Engineer: This site on a DinB family protein from Weeksellaceae mixes charged and oily side chains across helices and loops. How does a nanobody cover the oily ones without stranding the charges?

The target: MNYQILRTIIDTELKRFEIISEDEWVYKASPEKWSRKEILGHLCDSAFTNIRRFVVTQYKENENIVYDQDEWVKAQNYQNIPAAEVINLWKDCSHCRKYAR

The starting nanobody: QVQLQESGGGVVGPGGSLRLACAFSGRTISDFLMAWFRQTPGEERDFVAAISRRGDKTSYGDFVEGRFTITRDNAKNTVNLQMNFLKPEDTADYYCAAMDLRLPHFDFDYWGQGTQVTVSS

Analyst: Every structure and binding verdict here is computed, not measured. Numbering is sequential along each chain, with no antibody scheme. Each variant builds on the reference, the best design so far.

Engineer: Assess whether S59Y+F106D damages binding.

Analyst: It does; predicted binding suffers badly, with no reliable pose. Binder S59 hydrogen-bonds to target K15's backbone, while F106, in CDR3, nestles among target F17, W25, R36, I39 and L40. Burying a carboxylate there is probably costly, though neither substitution is isolated.

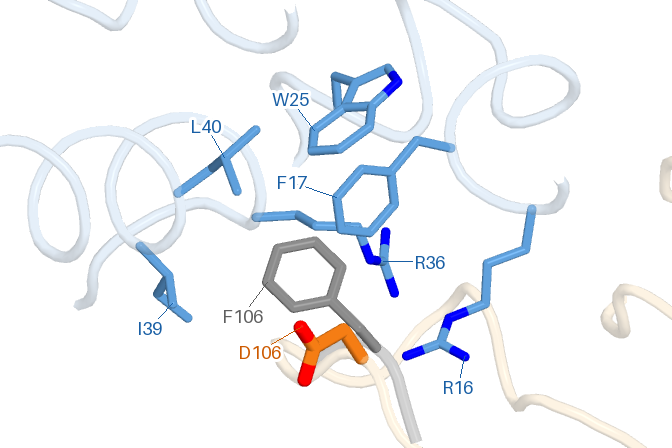
F106D on the reference pose near target F17, W25 and I39, with the old side chain gray, the new orange and the target blue. These views use one predicted model apiece and draw its polar contacts as dashes; the text goes by what most predictions agree on, which may be fewer bonds.

Engineer: Is I51L+R53Y bad news for binding?

Analyst: Yes, very bad in the prediction. In CDR2, Y53 trades arginine's salt bridge with target E24 for a backbone hydrogen bond, and L51 loses a faint touch on target I19. Binder R54 gains a salt bridge to target D23, but F47, K57 and S59 lose contacts at target K15 and I19, suggesting a shifted fit.

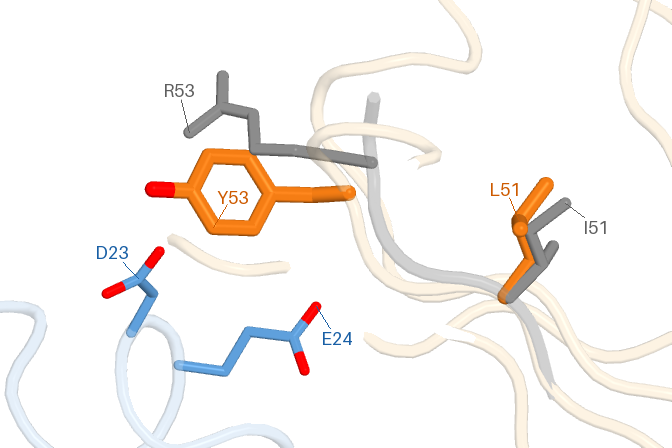
I51L+R53Y near target D23 and E24, with the old binder laid onto the new pose.

Engineer: Any binding benefit from R53T+P104A?

Analyst: Yes, a predicted benefit, and this becomes the reference. T53 hydrogen-bonds to target E24, so that salt bridge is dispensable. A104 rests against target S35, which proline only grazes, and binder L33 gains target I20. Smaller residues may let the loops settle closer.

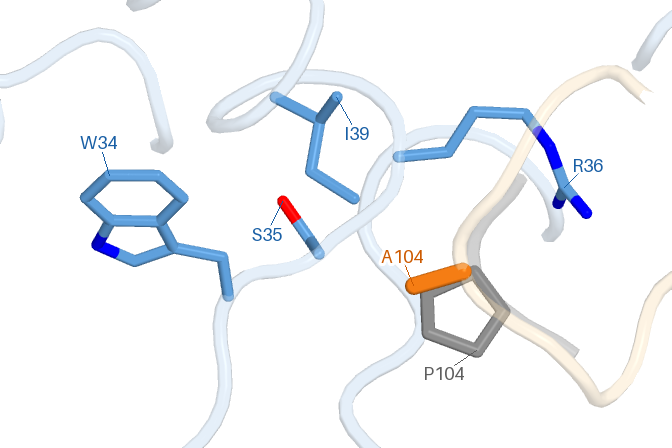
P104A beside target W34, S35, R36 and I39.

Engineer: Does S52A+K57R make this a weaker binder?

Analyst: Yes, predicted to be far weaker, with no trustworthy placement. In the reference, CDR2's K57 lies against target I19 and S52 skims it. Both changes look mild, and the contacts don't explain the result.

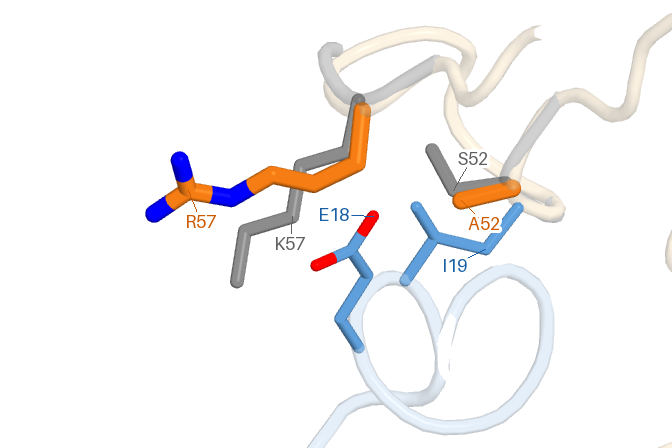
S52A+K57R on the reference pose near target E18 and I19.

Engineer: Does the R102K+F106L variant hold on as well as before?

Analyst: Yes, about as well in the model; the reference stays. K102, like arginine, only brushes target Y27. L106 keeps phenylalanine's pocket contacts and backbone hydrogen bond to target R16, suggesting that the pocket accepts hydrophobic bulk without a ring.

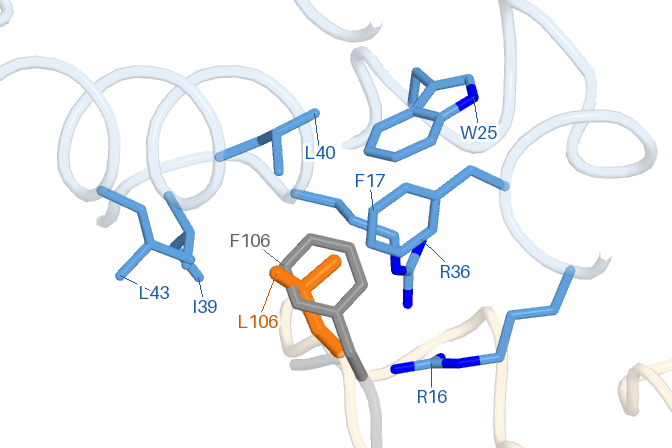
F106L among target R16, F17, W25, R36, I39 and L40.

Engineer: Assess whether S52D+S59I+F106Y damages binding.

Analyst: It does, severely, in the prediction, and no dependable pose emerges. The variant puts a charge near target I19, removes the hydroxyl facing target K15 and adds one at the oily pocket. Any of these could be responsible.

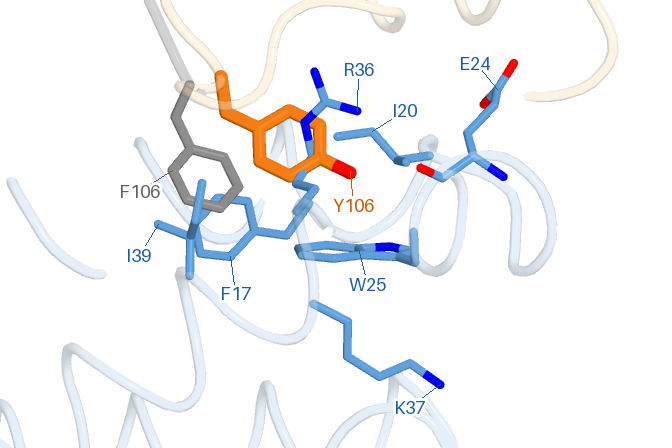
F106Y on the reference pose near target F17, I20, W25 and I39.

Engineer: Is I51P+D100T+R102T bad news?

Analyst: Yes, predicted binding falls steeply and the placement is uncertain. Binder I51 and R102 scarcely meet the target, and D100 bonds to target R36 through its backbone. Proline might distort the strand entering CDR2, but that is inference.

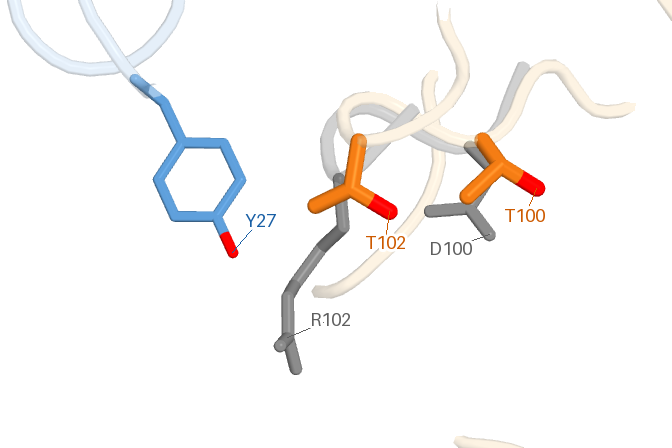
D100T+R102T on the reference pose, with target Y27.

Engineer: Any benefit from S59T+L101S+H105N?

Analyst: No predicted benefit, no harm, so nothing carries forward. T59 loses the hydrogen bond to target K15 but reaches target I19. S101 and N105 keep their backbone bonds to target R36, which plausibly explains why these side chains can change.

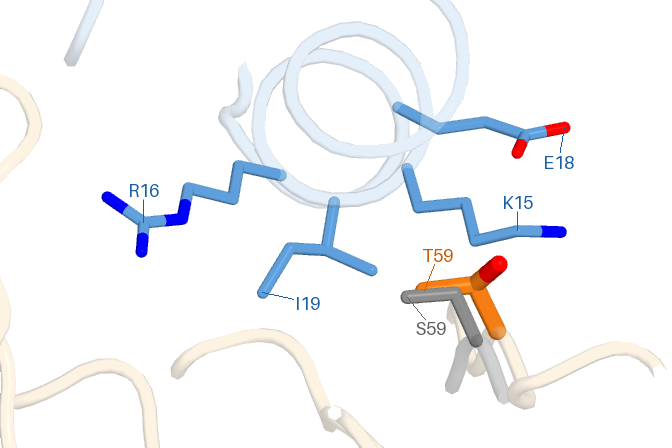
S59T beside target K15, R16, E18 and I19.

Engineer: Does T58I+S59F+M99E weaken binding?

Analyst: No, predicted binding is essentially unchanged, and the reference stays. E99 replaces methionine's contact with target R16 with salt bridges to R16 and R36. Binder F59 still touches target K15, but the hydrogen bonds from positions 59 and 60 disappear, as do F47's contacts. I58 remains peripheral. Gains and losses may cancel.

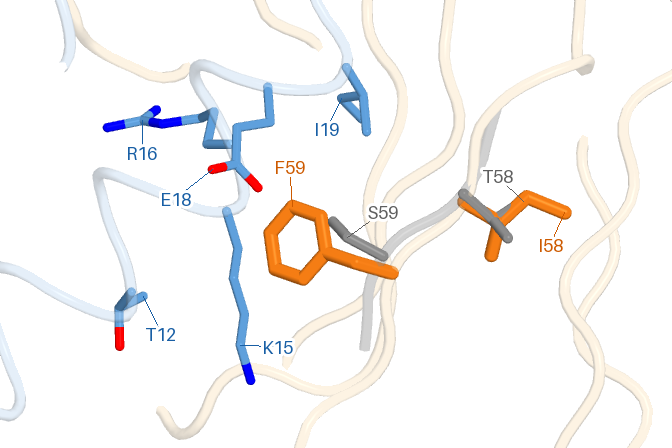
T58I+S59F near target T12, K15, E18 and I19.

Engineer: Does L33V+L101Y hold on as well as before?

Analyst: No, far less well in the model. The shorter V33, in CDR1, keeps target I19 but loses I20, while Y101 retains leucine's contacts with target E24 and R36. Binder F47, S59 and F106 also shed contacts, despite gains at A50, R54 and R102. Poorer coverage of the isoleucines may contribute.

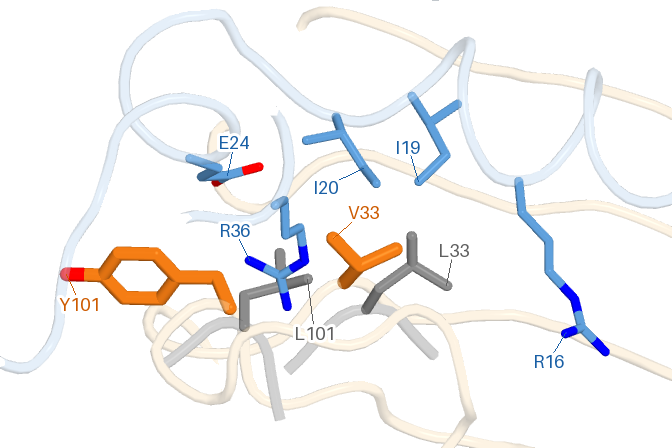
L33V+L101Y near target I19, I20, E24 and R36.

Engineer: Assess whether A50P+T53I+R102T damages binding.

Analyst: It does; predicted binding drops sharply, without a credible pose. Isoleucine cannot supply T53's side-chain hydrogen bond to target E24, and proline may strain the binder near target I19. R102's contact is marginal. The blame can't be divided.

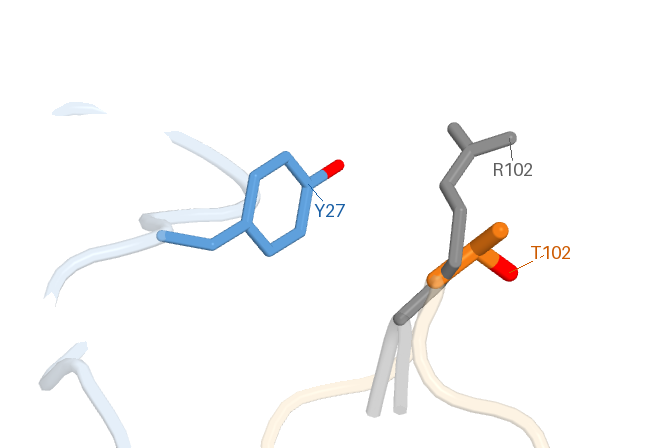
R102T beside target Y27.

Engineer: Is S59N+D100R+F108Y bad news?

Analyst: No, the prediction is good news, and this becomes the reference. N59 keeps the hydrogen bond to target K15's backbone, adds one to E18 and touches I19. R100 retains the backbone bond to target R36, and Y108 still leans on target R16. Binder L33 gains target R16, and R102 settles against target Y27. The amide's extra bond is an attractive explanation, but the three share the credit.

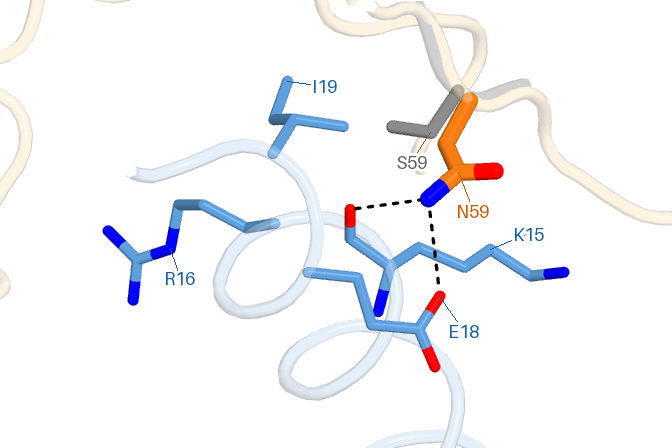
S59N beside target K15, R16, E18 and I19.

Engineer: Any benefit from L101F+D107S?

Analyst: None. It's a large predicted liability, leaving the pose unresolved. Binder L101 fits against target I20 and E24, where a ring may crowd. D107 hardly reaches target R16, but could support CDR3's shape.

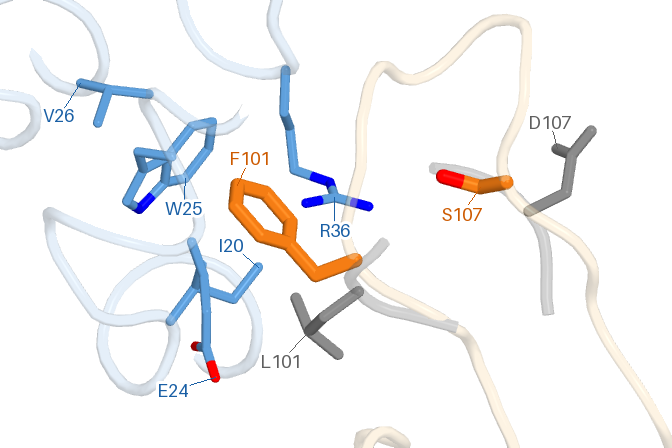
L101F+D107S on the reference pose near target I20, E24, W25 and R36.

Engineer: Does T58I+N59Q make this a weaker binder?

Analyst: Yes, much weaker as modelled. I58 stays marginal. Q59 keeps the bond to target E18 but loses the one to K15's backbone, while binder L33 loses target I20 and S52 loses I19. Earlier variants tolerate losing that K15 bond, so the longer amide may be disturbing the wider fit.

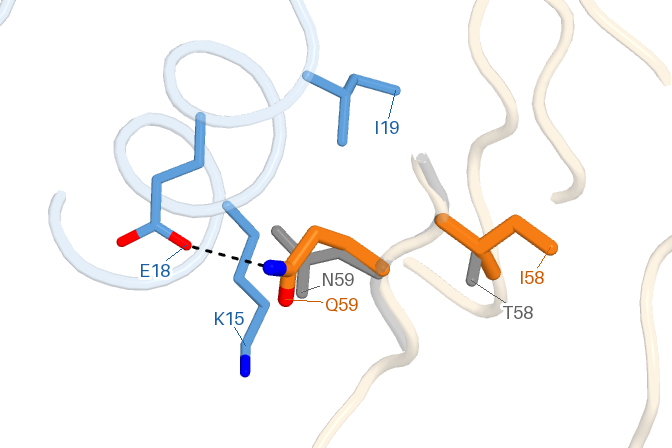
T58I+N59Q near target K15, E18 and I19.

Engineer: Does S52R+L103Y+Y108V hold on as well as before?

Analyst: No, predicted binding is far poorer, with no convincing pose. Arginine may crowd target I19, where binder S52 sits, and valine may fall short of target R16. L103 bonds to target R36 through its backbone, so tyrosine's effect is unclear.

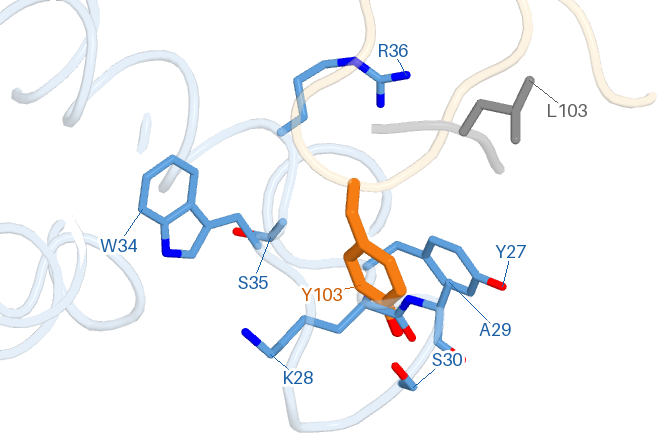
L103Y on the reference pose near target Y27, W34, S35 and R36.

Engineer: Assess whether I51P+A104I+F106L damages binding.

Analyst: It does; the predicted loss is large and the placement unreliable. L106 is tolerated in an earlier variant, so suspicion falls on proline at the start of CDR2, or on isoleucine crowding target S35 where binder A104 fits.

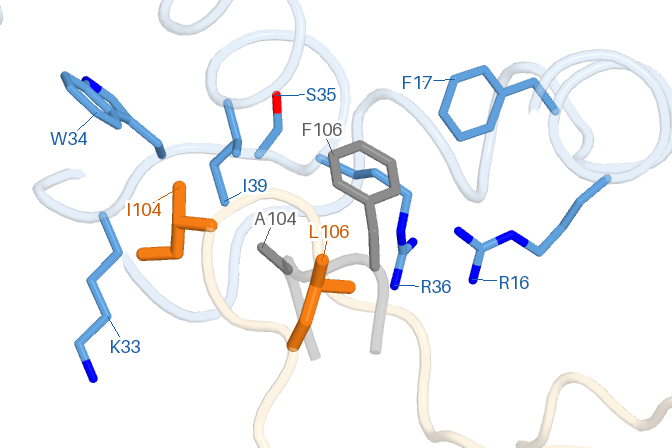
A104I+F106L on the reference pose near target F17, S35, R36 and I39.

Engineer: Which design comes out best?

Analyst: The one carrying R53T+S59N+D100R+P104A+F108Y. It is predicted to bind better than the start, with moderate confidence in the interface.

Its sequence: QVQLQESGGGVVGPGGSLRLACAFSGRTISDFLMAWFRQTPGEERDFVAAISTRGDKTNYGDFVEGRFTITRDNAKNTVNLQMNFLKPEDTADYYCAAMRLRLAHFDYDYWGQGTQVTVSS

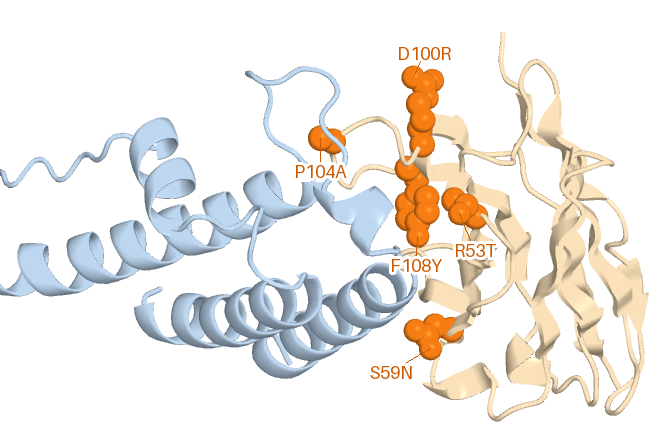
The final complex, with the target pale blue, the binder pale orange and substituted side chains as orange spheres.

Engineer: What does this target want from a binder?

Analyst: The predictions favor phenylalanine or leucine at binder 106, filling the pocket around target F17, W25 and I39, and a CDR3 backbone that hydrogen-bonds to target R36 and R16. They favor a small residue at 104, an aromatic at 108, and leucines at 33 and 101 covering target I20. In CDR2, they favor threonine at 53 for target E24, asparagine at 59 for target K15 and E18, and S52 and K57 kept against target I19. Framework F47, Y60 and D62 hold target K15.

They argue against proline at 50 or 51, polar groups at 106, rings at 101, replacing S52 and lengthening N59. Each warning comes from combined substitutions, so the individual causes remain inferences.